User: I have two sequences here, and I'd like to learn what makes one bind the other better.
Target, a PaaI family thioesterase from Novosphingobium: MILRCEGERSARVRLLDVERRHSNLHGNIHGGVTLAFIDVAMFATTFSVLGPEIYGAVTLDLHNQFIGAGLIGKPLDVVCEVMRETGRMVFLRGTVEQDDNLVSSFLGTLRKPSAR
Starting binder, a 69-residue minibinder: NRKEFYVRLLNALFELINKEFGEGLVSPPELASFAAFAAEKEKEKKKEGKSDEEIIEEIPKEYIKKLKQ

Structure prediction before any mutation:
């Protein structure tokens, strides 16, 4: 994976290639694999914006809308933004893209660790 | 400026993972493990007078070395 800064509170996370075992027979990436990548990207984006003290954060929810097919054999990108941080929560939004193809859009929430 | 440091730090980890293990997902538990390691080691290395560049070079390599034991 490769991480790139996209703005003050956003990042682009690129998975360089999705292996064929993660697709159906037509080369479409399984939806569950895309969701797993979004989950990783939300954490990586939050780490890049807020730093390592979020190490105990957990995903509370992920609301995803699949829009187009994701294809193996080329990079898959998540563009993710921290919308708001509170004492307990990190609210995120983003898209999953391949080139100019929109694969999905999502909203997510991380719960920050207790100070203890 | 601090965000750029964390982006560079995490990306250095991803580059080492790609070289050592090939392209693939790094799970949230593994990223959290690295984050905990980095939080502790960054403090130590700053007290030792290390630069941001030295920290970005050293922490990911030390983490990967620890995993391979």
Where does the binder sit?

Model: Enzymes of this family typically cleave acyl-CoA thioesters. The modelled site combines the target's first strand (Met1, Leu3, Cys5), a greasy helix face (Phe37, Val40, Phe43, Ala44, Phe47) and a loop with Pro52 and Tyr55. The binder lays two helices across it, joined by a loop at residues 23 to 26. Everything I say about structure or binding is a computer prediction; nothing has been measured.

User: First round, then: A35E, in the binder's second helix. How does the working design take it?

Model: It is predicted to diminish binding, so Ala35 stays. That alanine packs against the target's Phe47, Pro52 and Tyr55, whereas the glutamate keeps only Phe47. Probably a charged side chain suits this oily pocket poorly. Binder Glu23, in the loop, also loses its contacts with the target's Met1, Leu15 and Leu16.

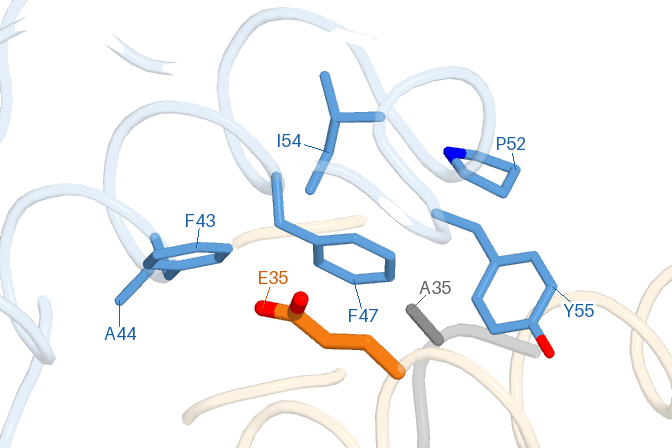
Close-up of A35E, with the old side chain in gray, the new one in orange and target residues including Phe43, Phe47, Pro52 and Tyr55 in blue. Dashes in these pictures mark polar contacts in a single prediction; a bond that most other predictions lack is treated as absent in the text.

User: Next round: P28F, F34T and E42D together, all in the second helix. Pro28 touches the target's Asp39 and Val40, and Phe34 touches Phe47.

Model: Binding is predicted to diminish sharply, and none of the three is kept. The model no longer places any of the new side chains reliably against the target. Swapping Phe34 for a small, polar threonine may cost greasy contact, but the edits came together, so the blame can't be divided.

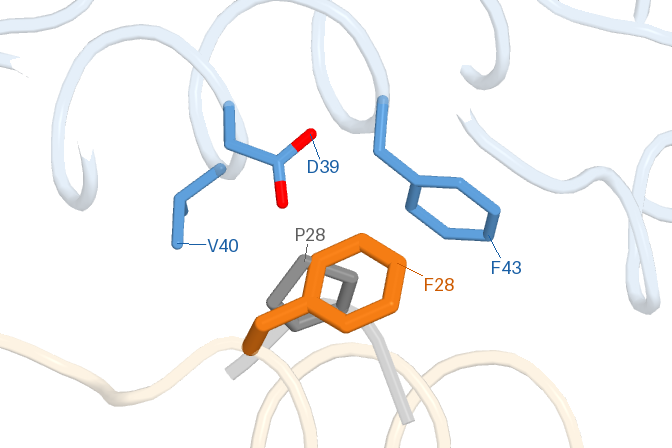
Close-up of P28F, with the target's Asp39, Val40 and Phe43.

User: What about A36K, one position along from Ala35 in the same helix?

Model: This edit is predicted to boost binding, and Lys36 joins the working design. Both the old alanine and the new lysine rest against the target's Tyr55, so the listed contacts hardly explain the gain. The one addition is elsewhere, where binder Val7 now reaches the target's Cys5.

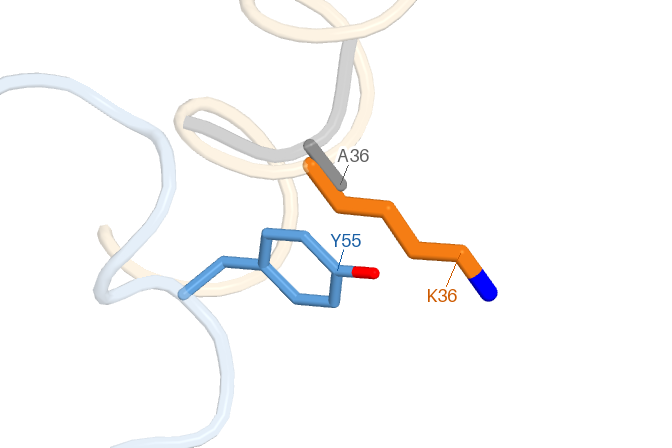
Close-up of A36K beside the target's Tyr55.

User: With Lys36 in place, try L9Y and F14A in the first helix plus A39F in the second. Phe14 covers the target's Met1, and Ala39 sits on Pro52.

Model: A large predicted loss, so all three are dropped. The new Tyr9 packs on the target's Phe47, and Phe39 spreads over Pro52, Glu53 and Tyr55, yet the extra contact doesn't pay. Alanine at 14 still meets Met1, though with far less greasy surface, and binder Phe34 lets go of Phe47. Which edit does the harm is not resolved.

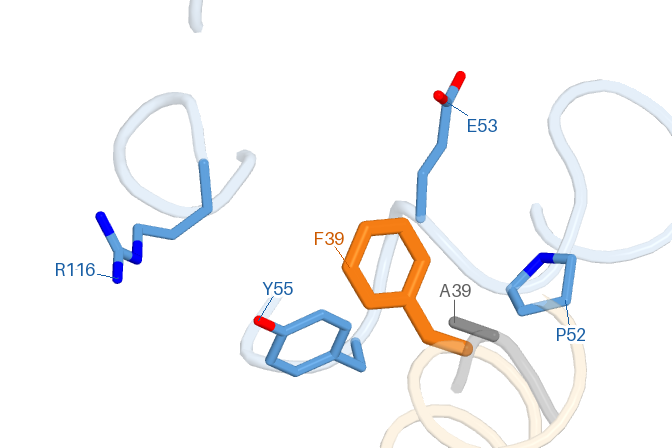
Close-up of A39F, with the target's Pro52, Glu53, Tyr55 and Arg116.

User: Now L10H, in the middle of the first helix, where the leucine touches the target's Leu3, Ala44 and Phe47.

Model: Binding is predicted to diminish severely, and Leu10 remains. The histidine has no reliable position in the model, so all three leucine contacts go. A more polar ring is likely a poor match for such a greasy patch.

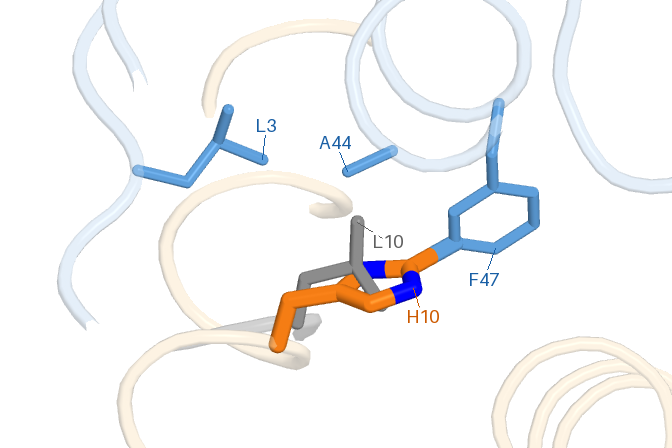
Close-up of L10H, with the target's Leu3, Ala44 and Phe47.

User: And Y6K, one turn earlier on that helix? Tyr6 lies over the target's Phe47, Ser48, Gly51 and Pro52.

Model: It is expected to weaken binding, so the tyrosine stays. Lysine holds on to Phe47, Ser48 and Gly51 but gives up Pro52. Binder Phe34 also leaves Phe47, and Ala35 leaves Pro52. A charged chain probably covers this mostly nonpolar patch less well than an aromatic ring.

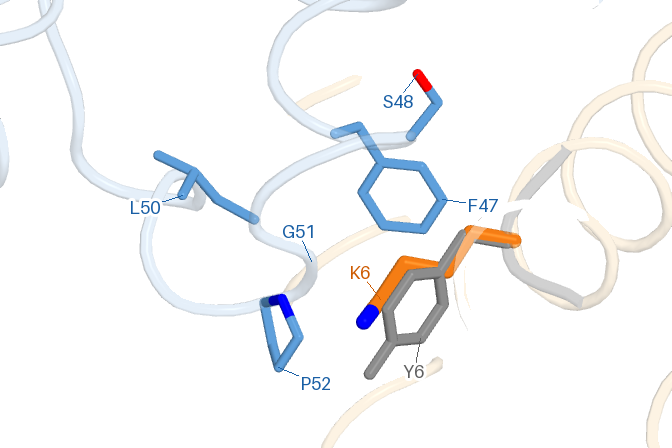
Close-up of Y6K, with the target's Phe47, Ser48, Leu50, Gly51 and Pro52.

User: Back to position 10, this time with L10P.

Model: Again the predicted drop in binding is large, and Leu10 stays. Proline is nonpolar and still touches the target's Leu3 and Phe47, losing only Ala44. The likelier problem is the helix itself, since proline in mid-helix tends to disrupt it.

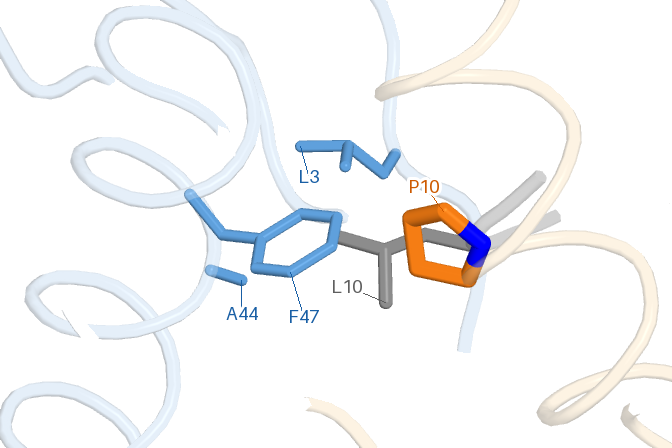
Close-up of L10P, with the target's Leu3, Ala44 and Phe47.

User: Here is a triple edit: K3R and Y6L in the first helix, V26I in the loop. Lys3 hydrogen-bonds to the target's backbone at Gly7, Glu8 and Ser10.

Model: Predicted binding barely moves, so the working design is left as it is. Arg3 keeps those backbone hydrogen bonds and adds Ser48, through both its backbone and its side chain. Leu6 retains Phe47, Ser48 and Gly51 but not Pro52, and Ile26 stays on Met1 as valine did. Gains and losses may simply offset, as binder Val7 and Phe34 each lose a target contact.

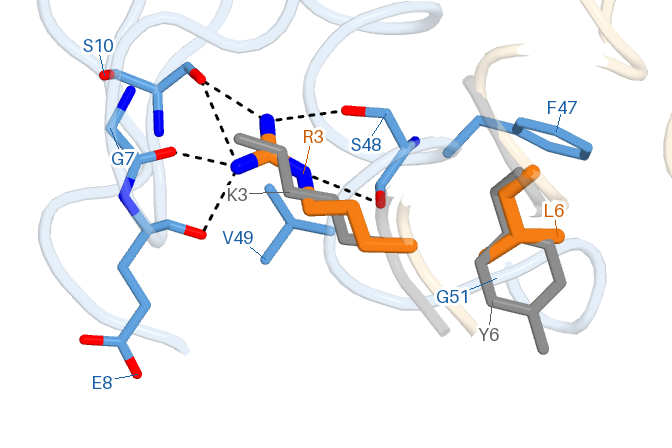
Close-up of K3R and Y6L, with target residues including Gly7, Glu8, Ser10, Phe47 and Ser48.

User: Next, N18W at the end of the first helix, G24L in the loop and K36W in the second helix, all at once.

Model: Together they are predicted to diminish binding greatly, and all are rejected. Trp18 finds no steady contact with the target, while Leu24 packs on the target's Leu15 and Asp17. Trp36 merely keeps the Tyr55 contact that Lys36 already had. Bulky greasy groups that gain so little may be a burden, but no single edit can be blamed.

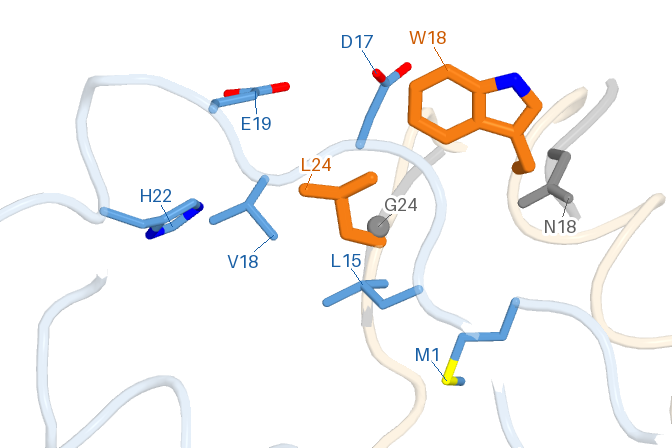
Close-up of G24L and N18W, with target residues including Met1, Leu15, Asp17 and His22.

User: L31F, then. Leu31 is in the second helix, against the target's Phe43.

Model: Worse, by the prediction, so Leu31 is retained. The phenylalanine actually touches more of the target, adding Ala44 and Phe47 to Phe43. However, binder Pro28 loses Val40 and Ala32 loses Phe43, so the larger ring may be crowding its neighbours.

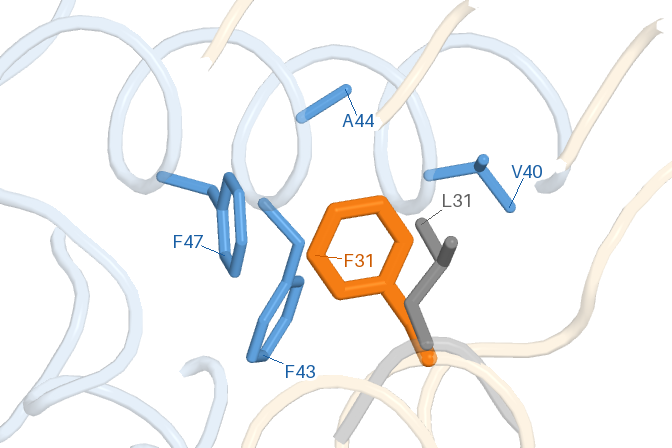
Close-up of L31F, with the target's Val40, Phe43, Ala44 and Phe47.

User: What happens with A32K, right beside it? Ala32 also packs on the target's Phe43.

Model: Binding is predicted to improve, and Lys32 is carried forward. It keeps Phe43 and adds a side-chain hydrogen bond to the target's backbone at Ala57. Lysine is long enough to offer both greasy contact and a polar tip, which may explain the gain, even though binder Leu10 and Pro28 each lose a contact.

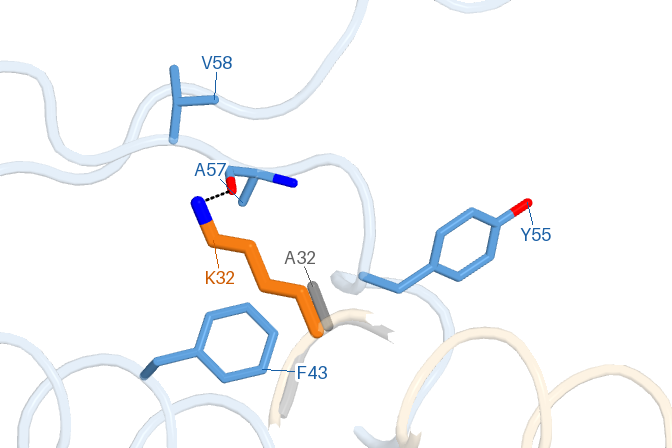
Close-up of A32K, with the target's Phe43, Tyr55, Ala57 and Val58.

User: Now L25M and V26P in the loop, with A38V in the second helix. Leu25 packs on the target's Phe37; the other two make only slight contact.

Model: The trio is predicted to boost binding and enters the working design. Met25 keeps Phe37 and adds the target's Met1 and Leu15. Pro26 settles on Met1 and Val40, and Val38 on Phe47 and Pro52. More nonpolar contact is a plausible reason, though each edit's share is unknown.

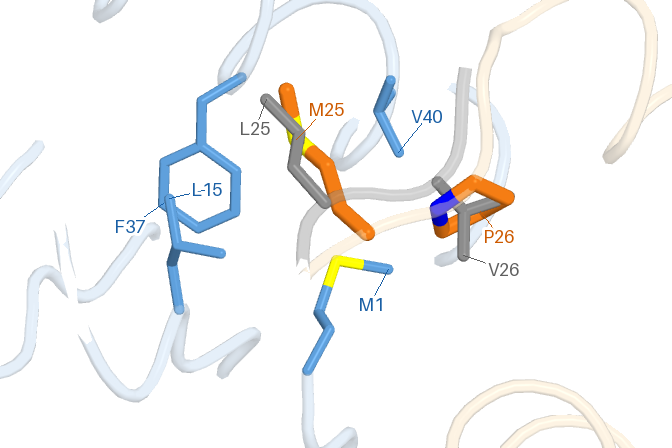
Close-up of L25M and V26P, with the target's Met1, Leu15, Phe37 and Val40.

User: Position 39 comes round again, with A39V alone. The alanine now touches the target's Pro52 and Tyr55.

Model: No real change is predicted, so Ala39 stays. Valine keeps both contacts and adds Glu53, but elsewhere binder Glu4 loses Cys5 and Met25 loses Leu15. A slightly larger nonpolar side chain seems tolerated here without being needed.

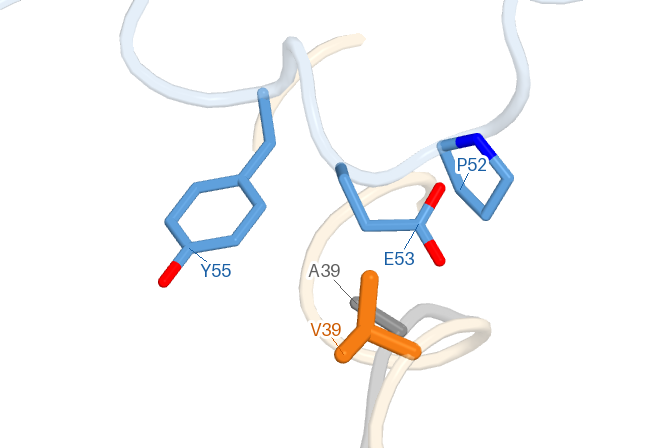
Close-up of A39V, with the target's Pro52, Glu53 and Tyr55.

User: K3R and Y6L return, now joined by P28L at the start of the second helix, where Pro28 packs on the target's Val40.

Model: This time binding is predicted to rise, and all three are adopted. Arg3 again hydrogen-bonds to Ser48 as well as the target's backbone, and Leu6 trades Pro52 for Ser48. Leu28 keeps Val40 and adds Phe43, so its greasy reach may help. Still, the earlier trial of K3R and Y6L had a different third edit and a different background, so P28L can't be given sole credit.

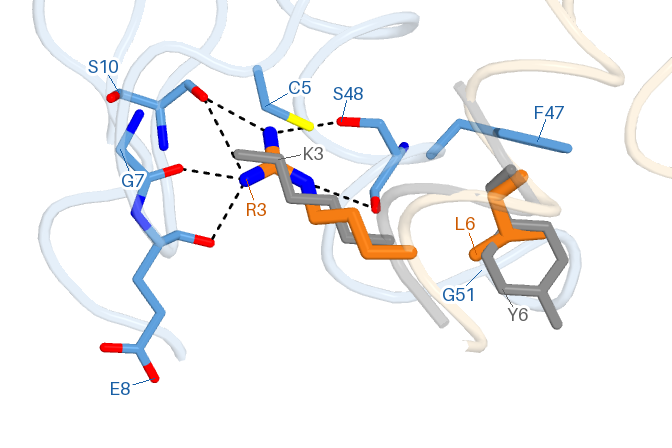
Close-up of K3R and Y6L, with target residues including Cys5, Gly7, Glu8, Ser10 and Ser48.

User: Then N11F, in the first helix. Asn11's side chain hydrogen-bonds to the target's backbone at Leu3.

Model: It is predicted to diminish binding, and Asn11 is kept. Phenylalanine cannot make that side-chain hydrogen bond, and packs on the target's Ile2 instead. Some neighbours gain contacts, but Arg3 loses Cys5 and Leu6 loses Phe47. Losing the polar link is the likely cost.

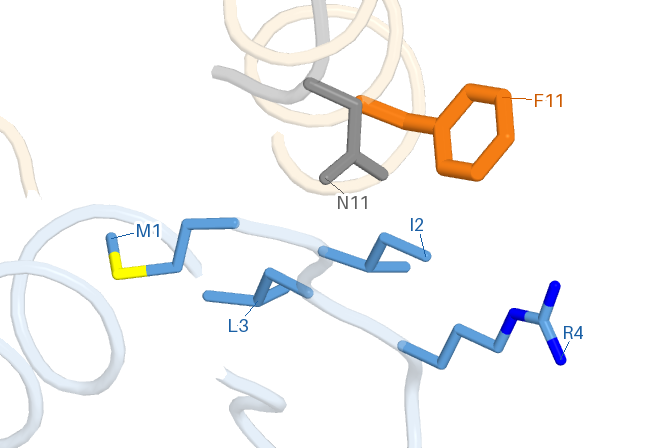
Close-up of N11F, with the target's Met1, Ile2, Leu3 and Arg4.

User: And L10V, F14L and A35K combined?

Model: Predicted binding falls steeply, and the working design stands. Val10 keeps the target's Phe47 but loses Ala44, and Leu14 still meets Met1. Lys35 gains hydrogen bonds to Phe43's backbone and to Thr46, yet gives up packing on Phe43. Trimming greasy bulk and adding charge in the pocket may both hurt, but the round cannot separate them.

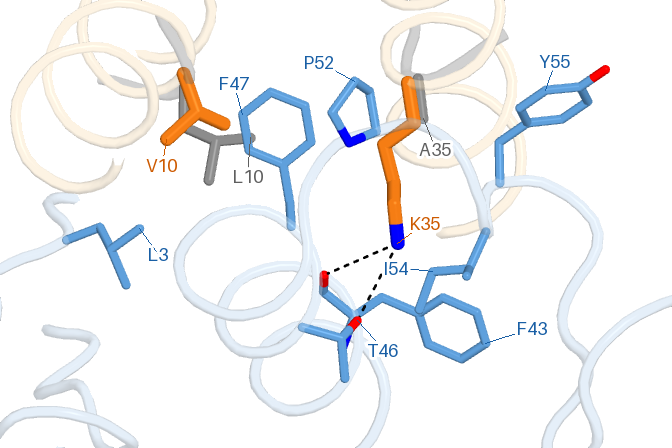
Close-up of A35K and L10V, with target residues including Leu3, Phe43, Thr46, Phe47 and Tyr55.

User: So which design comes out on top overall?

Model: The working design after the K3R, Y6L and P28L round, predicted to bind far better than the start. It also carries L25M, V26P, A32K, A36K and A38V.
Final binder: NRREFLVRLLNALFELINKEFGEGMPSLPELKSFAKFVAEKEKEKKKEGKSDEEIIEEIPKEYIKKLKQ

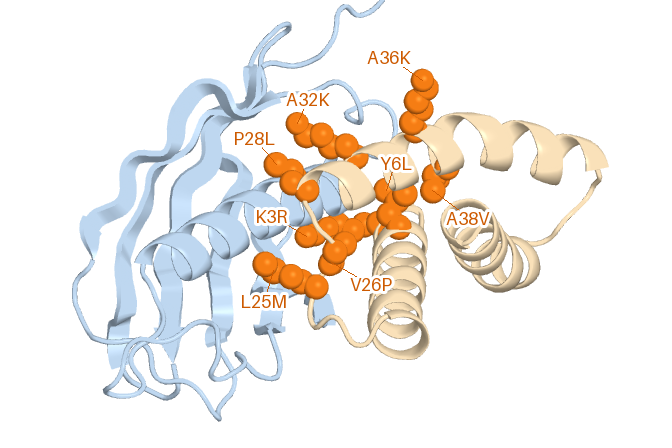
The whole final complex, with the target in pale blue, the binder in pale orange and the side chains that differ from the start as orange spheres.

User: What does this target want from a binder?

Model: The predictions favor a greasy core with polar groups at chosen points. In the first helix, keep leucine at 10, facing the target's Ala44 and Phe47: histidine and proline there each do great predicted harm, and valine fares no better in a combination. Position 6 favors a nonpolar or aromatic side chain over lysine. Asn11 earns its place through its hydrogen bond to Leu3's backbone, and a lysine or arginine at 3 can bond to the strand around Gly7 to Ser10. Phe14 looks worth keeping on Met1, though its replacements were only tried alongside other edits.

In the second helix, leave 35 small and uncharged, and keep leucine rather than phenylalanine at 31, against Phe43. Lysine does well at 32, where it reaches Ala57's backbone, and at 36, beside Tyr55. Position 39 accepts alanine or valine; phenylalanine is doubtful. Nonpolar side chains at 25, 26, 28 and 38 look helpful, but they arrived in groups, so their separate worth is unsettled. Above all, avoid charge in the greasy pocket, and don't assume that a bigger side chain with more contacts is a better one.